Substitutions in a nanobody against a RelE/StbE family toxin

A phenylalanine on a loop just past a helix is the landmark of this site on a type II toxin-antitoxin mRNA interferase toxin (RelE/StbE family) from Roseateles. The helix carries a cysteine among charged residues, and a leucine-bearing strand lies nearby.

Target sequence: MAIRWTRGALRNLQDLLAYIAADNPGRAVTFARELKDKIECLDEFPGLGHAGRMPGTRELVLHANYRVIYRTHAGTVQVLRIQHNAMRPR

Starting nanobody: QVQLQESGGGLVQAGGSLRLSCAASGHTSGIRVMGWFRQAPGKEREFVGAIIWWDGRASYADSVKDRFTISRDNAKNTVYLEMNNLKPEDTAVYYCAATAILEGYRGRRVRTLYWGQGTQVTVSS

Computed backbone of the complex, before any changes:
Amino acid sequence: MAIRWTRGALRNLQDLLAYIAADNPGRAVTFARELKDKIECLDEFPGLGHAGRMPGTRELVLHANYRVIYRTHAGTVQVLRIQHNAMRPR
Amino acid sequence: QVQLQESGGGLVQAGGSLRLSCAASGHTSGIRVMGWFRQAPGKEREFVGAIIWWDGRASYADSVKDRFTISRDNAKNTVYLEMNNLKPEDTAVYYCAATAILEGYRGRRVRTLYWGQGTQVTVSS
């Protein structure tokens, strides 16, 4: 299956990169790459996630505090959002 | 290069159980997902279930949910498929598959899907 990133999902990735870079600049590049690599596994394994909160979506945990929201449409995996969990432990 | 070897297939009565194994060898450090597909004669290959390497969670096709369990042994780079309450419609060749990210040409990171040769599972009524 092909993977299509929506503009919103790309913006989410850019925002989290900026957030991480403010706190840990050395980590920002490697972390964004890790998340993208994991999301791209959905091309062969679109069933990896679980049913999402919104009807018709699925969610895949990428890291302790991050998940991707996606859907399968017309033989394509559409990456809709990358979302930070509501609260991060200090 | 990753090589996948399945084992454990065979003939079993309806309601019975089997355990399949898939051992990965070669450049296994890049594995991100390992899982199982199956193909019955005259049908398309279909997803059965997979284990996510970074958190150990498994996902399953609806048709096998609650009957099949996927587990792993990280030390052996091995994934298992425990199949319970087998039905004649579970009859298929079962294939192990793995997605791995390896360093390829000019240092590029390349995501590649690897397949085993398959193992036959036959469920008689």

All structures here are modelled, and every effect on binding is a judgment computed from the predicted interface, with nothing measured. Numbering runs sequentially along each chain, without an antibody scheme. Substitutions are always in the nanobody, and the residues they touch are the toxin's. Each candidate is built on and compared with the current lead, initially the starting nanobody.

The first candidate is W54S+L113K. In CDR2, W54 lies against the toxin's K38, L60 and L62 and hydrogen-bonds to the V61 backbone, while L113 in CDR3 touches E44 and the landmark F45. The result is a large predicted loss, and the pair is dropped. S54 only grazes K38, and K113 forms a salt bridge with E44 but leaves F45. The new charge pairing probably cannot replace the lost nonpolar contact.

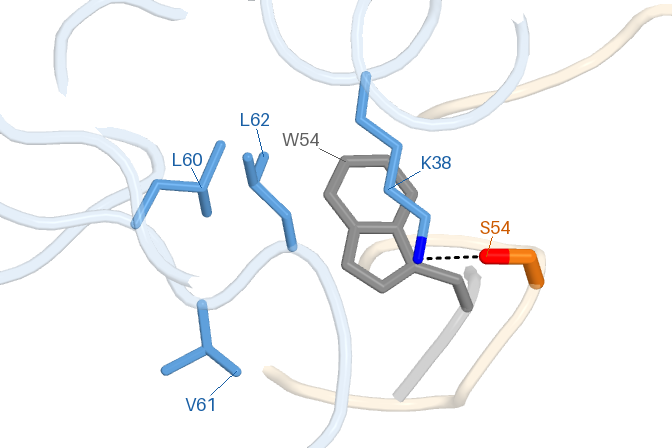
W54S beside toxin K38, L60, V61 and L62, with the old side chain gray, the new one orange and target residues blue. Each close-up shows one of several predicted models, with close polar atoms joined by dashes; the text counts only contacts that most of the models share.

V33L enlarges a CDR1 residue nestled against the toxin's C41, F45 and L48. It underperforms badly in silico and is discarded. Leucine touches the same residues, but the nanobody's R32 loses C41 and its S59 gains backbone hydrogen bonds. The contacts explain little, though a longer side chain may shift the fit.

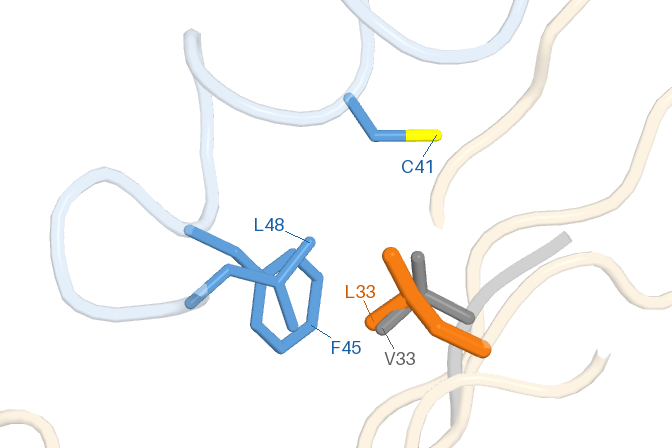
V33L with toxin C41, F45 and L48.

V33T+L113I puts a hydroxyl into that same nonpolar cluster and reshapes the leucine lying on E44 and F45. This is a far poorer predicted binder and is set aside. It has no reliable modelled pose to inspect. Burying a polar group could be costly, but L113I may share the blame.

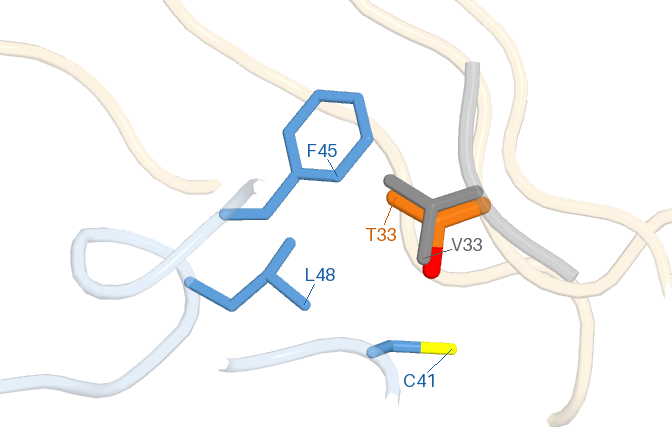
V33T near toxin C41, F45 and L48.

W54I+A97L replaces the tryptophan spanning K38, L60 and L62 and enlarges a CDR3 alanine that just brushes F45. The pair is predicted to be very harmful, so the lead stands. The model cannot place the nanobody with confidence. Isoleucine lacks the broad ring, and leucine may crowd F45.

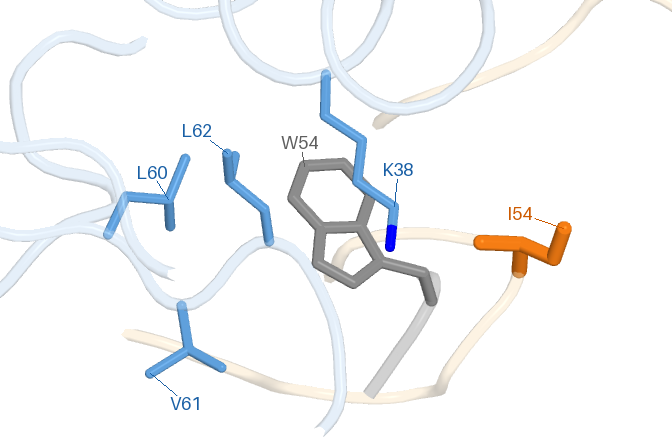
W54I with toxin K38, L60, V61 and L62.

In G35K+R111N, the CDR1 glycine has no consistent toxin contact, while R111 in CDR3 rests on E40 and forms a salt bridge with D43. The candidate is expected to reduce affinity sharply and is rejected. No trustworthy pose emerges. Asparagine gives up the charge pairing, and lysine may not fit where there was no side chain.

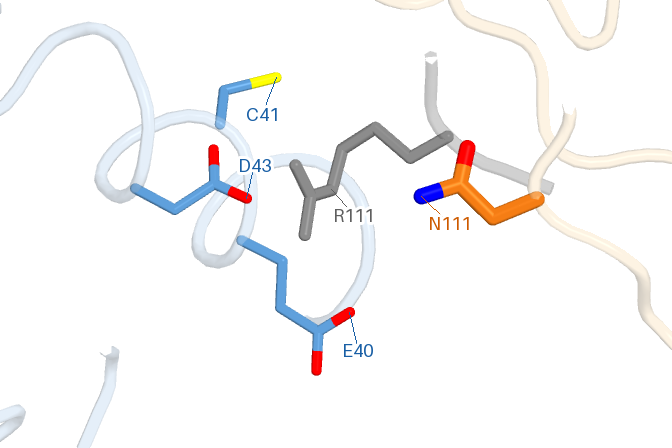
R111N beside toxin E40, C41 and D43.

W54F+A97G keeps an aromatic ring at the position facing K38, L60 and L62 and removes the methyl group near F45. Another large predicted loss leaves the lead unchanged. The binding geometry is uncertain, so the cause is too, although phenylalanine is smaller than tryptophan and cannot donate a side-chain hydrogen bond.

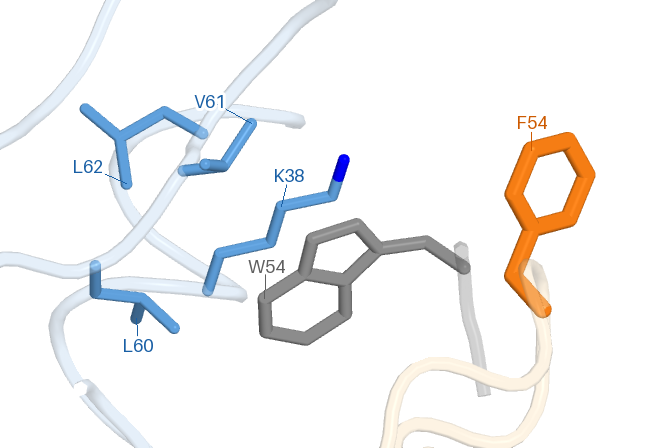
W54F against toxin K38, L60, V61 and L62.

W54M+L113A puts a flexible chain in place of the ring on K38, L60 and L62 and trims the leucine on E44 and F45. It underperforms in silico and is not kept. M54 finds no lasting partner, and A113 reaches only E44. New contacts from the nanobody's R57, A97 and T99 apparently do not compensate.

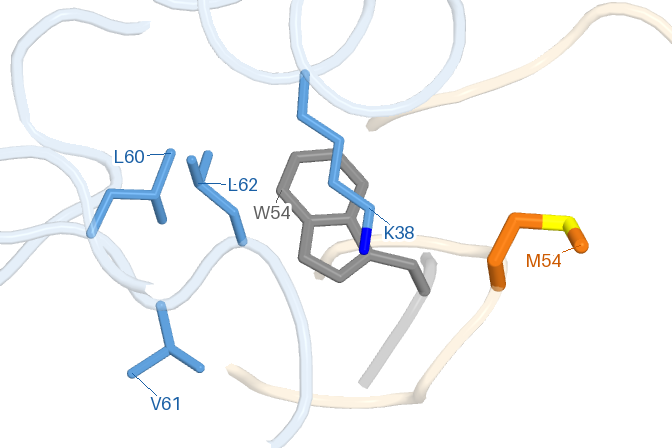
W54M with toxin K38, L60, V61 and L62.

A58T+L113N changes a CDR2 alanine with no regular toxin contact, along with the leucine on E44 and F45. The pair outperforms the current lead in silico and replaces it. T58 stays out of contact, while N113 leaves F45 and hydrogen-bonds to E44. The nanobody's R57 now meets V61, T99 meets C41, and S59 bonds to the toxin's G47 backbone, though I52 loses L60. An amide plausibly suits this acidic edge, but neither substitution is tested alone.

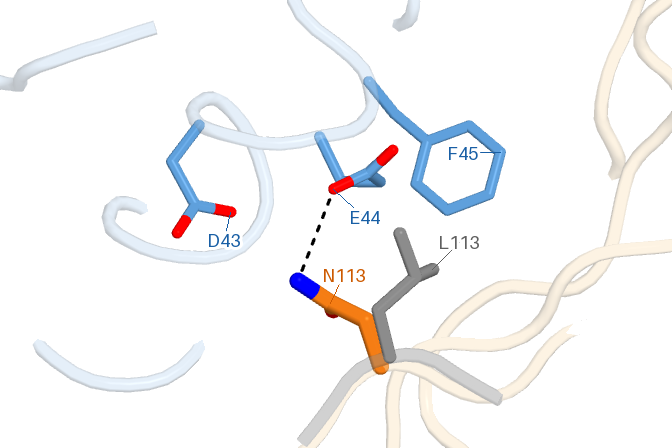
L113N beside toxin D43, E44 and F45.

W54F+S59A alters the tryptophan on K38, L60 and L62 together with the CDR2 serine that touches L48 and bonds to the toxin's G47 backbone. The prediction is a much poorer binder, which is dropped. F54 retains only K38, and A59 keeps L48 without the hydrogen bond. The nanobody's R57 picks up the V61 backbone, but this seems too little to offset the lost leucine contacts and hydrogen bonds.

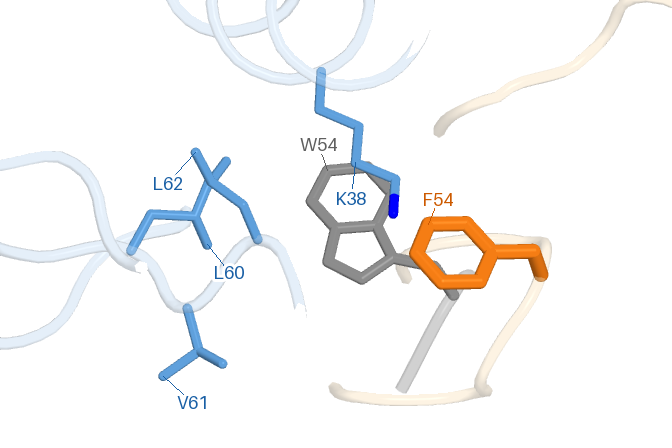
W54F near toxin K38, L60, V61 and L62.

D55Q+A97D changes two residues at the margin of contact, D55 in CDR2 near V61 and A97 near F45. It is predicted to be harmful and goes no further. Q55 settles on V61, while D97 presses on F45 and E44. The nanobody's R57 loses V61 and its framework W115 loses E44. Repulsion between D97 and the negatively charged E44 is a likely contributor.

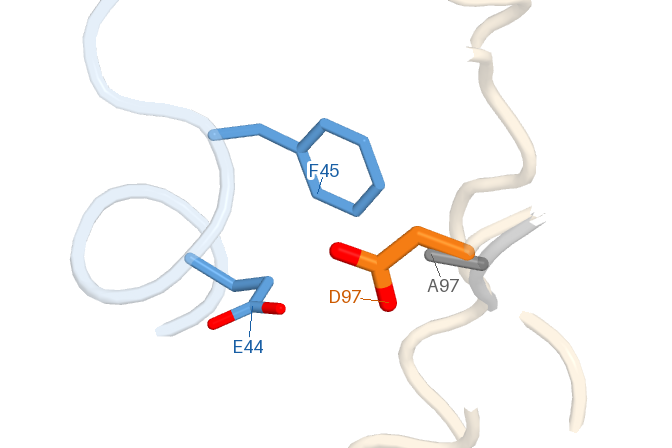
A97D with toxin E44 and F45.

T99S removes a methyl group from a CDR3 residue touching C41. The change is predicted to be harmless but no improvement, so threonine stays. S99 touches both C41 and F45, and A97 moves onto F45 as the nanobody's F47 leaves it. These exchanges may simply cancel.

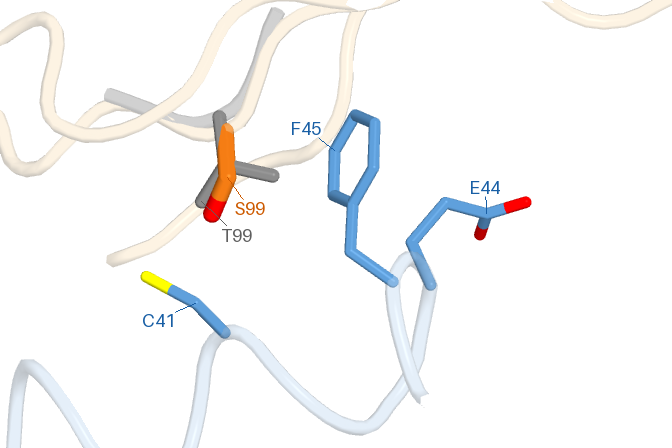
T99S among toxin C41, E44 and F45.

R57M takes the charge off a CDR2 residue resting on V61. Predicted binding is essentially unchanged, and the lead keeps arginine. M57 makes no persistent contact, which suggests that touching V61 from here adds little.

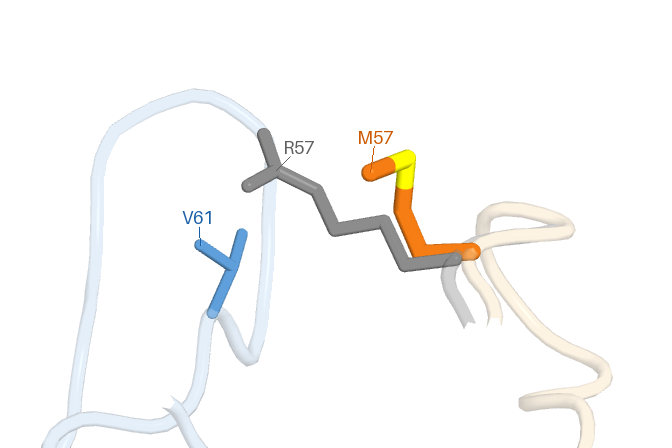
R57M near toxin V61.

I52V+N113L shortens a CDR2 residue on L48 and restores leucine where asparagine hydrogen-bonds to E44. The candidate performs about the same in silico and is not adopted. V52 still touches L48, and L113 touches E44 without the hydrogen bond. The nanobody's S59 loses its bond to toxin G47, and W115 leaves E44. Unless V52 masks a loss, asparagine alone probably does not explain the earlier predicted gain.

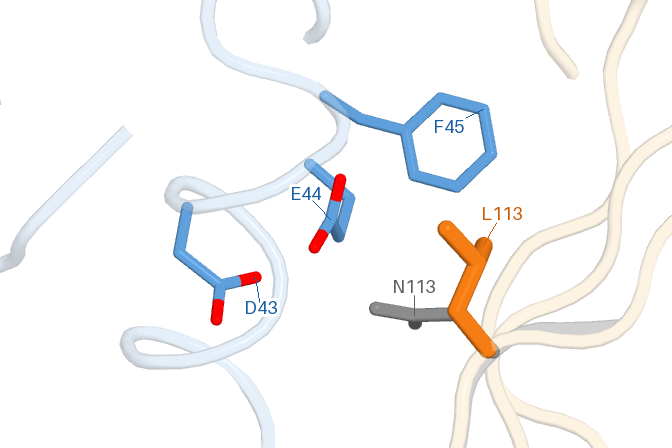
N113L beside toxin D43, E44 and F45.

G35T+A97V adds branched side chains at two small positions that skim F45 in the current lead. The predicted loss is large, and both are discarded. The model offers no dependable pose. Space around F45 may be too tight, although the two effects cannot be separated.

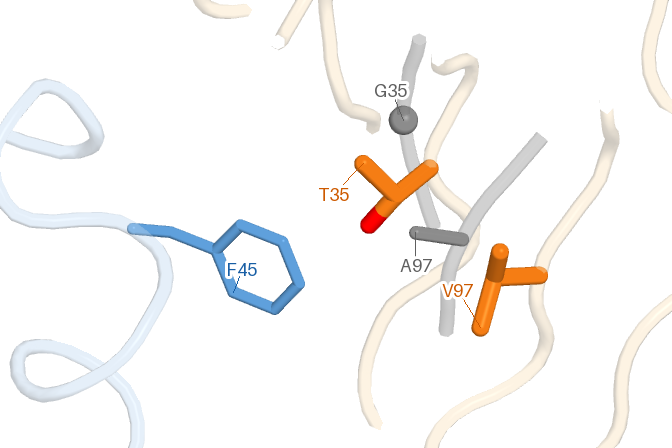
G35T and A97V around toxin F45.

R32L replaces a CDR1 arginine that touches C41. It is expected to enhance affinity and joins the lead. L32 covers the toxin's D37 as well as C41, and W54 gains a hydrogen bond to the L62 backbone. This substitution stands alone, so it earns the credit. A compact nonpolar side chain probably fits the cysteine and neighboring helix surface better than a long charged one.

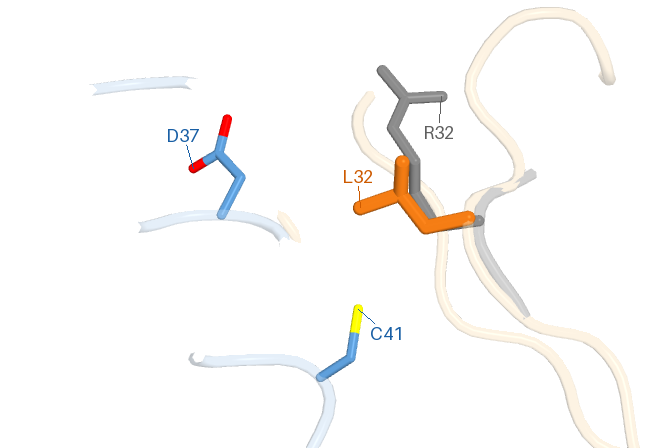
R32L against toxin D37 and C41.

L32Q+R111Y makes that leucine on D37 and C41 polar and replaces the arginine that now forms salt bridges with E40 and D43 and bonds to the E40 backbone. The pair is a poorer predicted binder, so the lead holds. Q32 keeps only C41, and W54 loses its bond to L62. Y111 touches E40 and hydrogen-bonds to D37, but cannot pair charges. Weaker packing and lost salt bridges could both contribute.

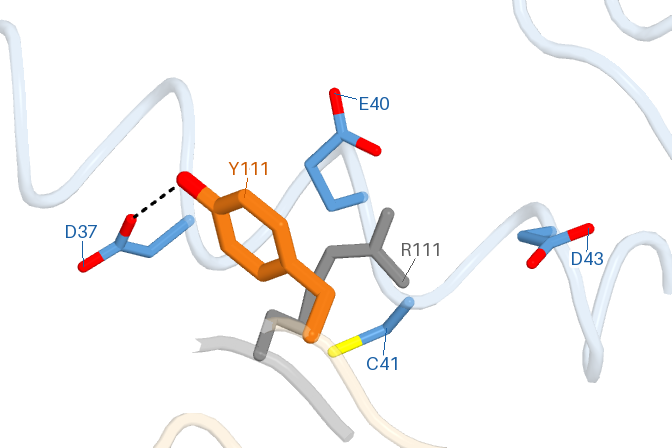
R111Y with toxin D37, E40, C41 and D43.

M34T+I52T introduces threonine at a CDR1 position with no stable toxin contact and at the CDR2 position on L48. It brings a predicted gain and becomes the current lead. T34 lightly brushes F45, and T52 keeps L48. The nanobody's F47 leaves F45, and the bonds from W54 to L62 and from S59 to toxin G47 disappear. These contacts do not account for the gain, and neither substitution can be singled out.

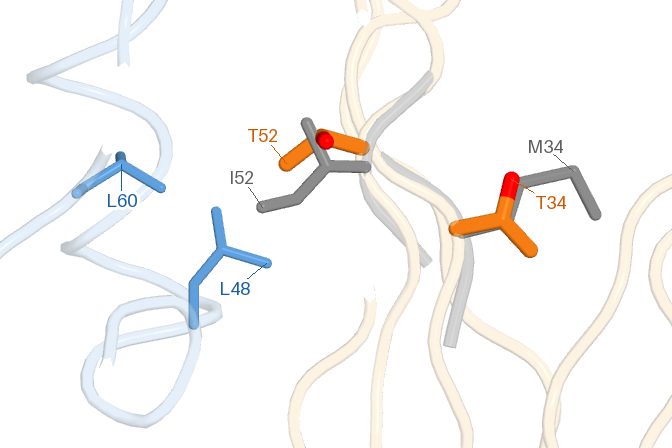
I52T and M34T, with toxin L48 and L60.

T99S returns on this new background, where threonine still touches C41. It is again neutral in silico and is not carried forward. S99 and A97 reach F45, R111 reaches C41, and N113 hydrogen-bonds to D43. More contacts evidently need not mean stronger predicted binding.

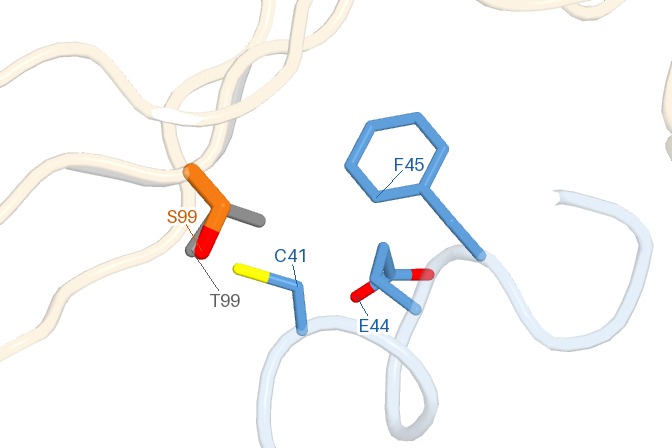
T99S with toxin C41, E44 and F45.

W54A removes the ring that covers K38, L60 and L62 and bonds to the V61 backbone. It is expected to reduce affinity greatly, and tryptophan is retained. A54 holds no consistent contact, and S59 loses its bond to the toxin's G49 backbone, while A97 gains F45. As a lone substitution, this is the clearest evidence that W54 anchors the modelled interface.

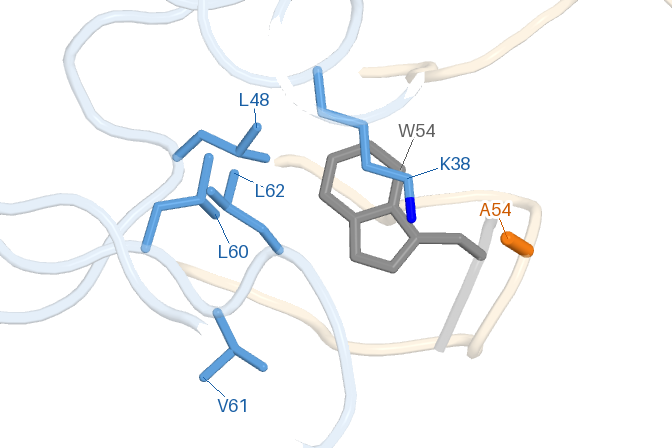
W54A beside toxin K38, L48, L60, V61 and L62.

The best design carries R32L+M34T+I52T+A58T+L113N. It is a far better predicted binder than the starting nanobody, with a confidently modelled interface.

Final nanobody: QVQLQESGGGLVQAGGSLRLSCAASGHTSGILVTGWFRQAPGKEREFVGAITWWDGRTSYADSVKDRFTISRDNAKNTVYLEMNNLKPEDTAVYYCAATAILEGYRGRRVRTNYWGQGTQVTVSS

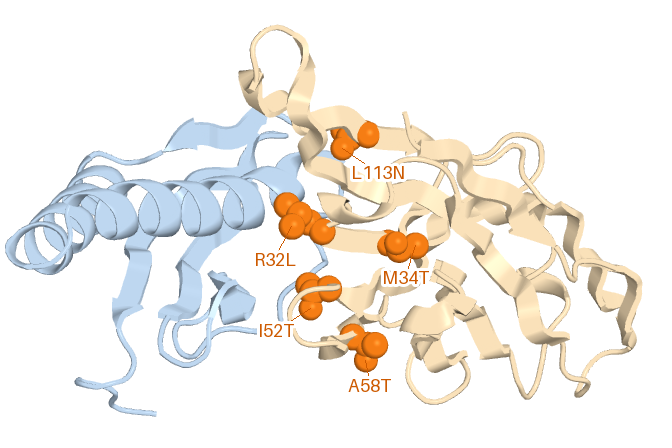
The whole final complex, with the toxin pale blue, the nanobody pale orange and side chains that differ from the start as orange spheres.

For this target, the predictions favor tryptophan at nanobody position 54, covering toxin K38, L60 and L62 and bonding to the V61 backbone. Every candidate that replaces it underperforms in silico. They also favor a close nonpolar fit around the toxin's C41, F45 and L48, with valine at nanobody position 33 and leucine at 32. The nanobody's F37 and A50 flank F45, and its S59 bonds to the adjoining loop backbone.

Along the acidic helix, the favored design pairs nanobody R109 with toxin D37, R111 with D43 and N113 with E44. R109 is untested, however, and R111 is changed only in pairs. Nanobody positions 52, 57, 99 and 113 tolerate some variation, and the threonines at 34, 52 and 58 are supported only in combination. The predictions argue against shrinking W54 or enlarging V33 and, more tentatively, against bulk at nanobody positions 35 and 97, a negative charge beside toxin E44, or giving up the positive charge at 111.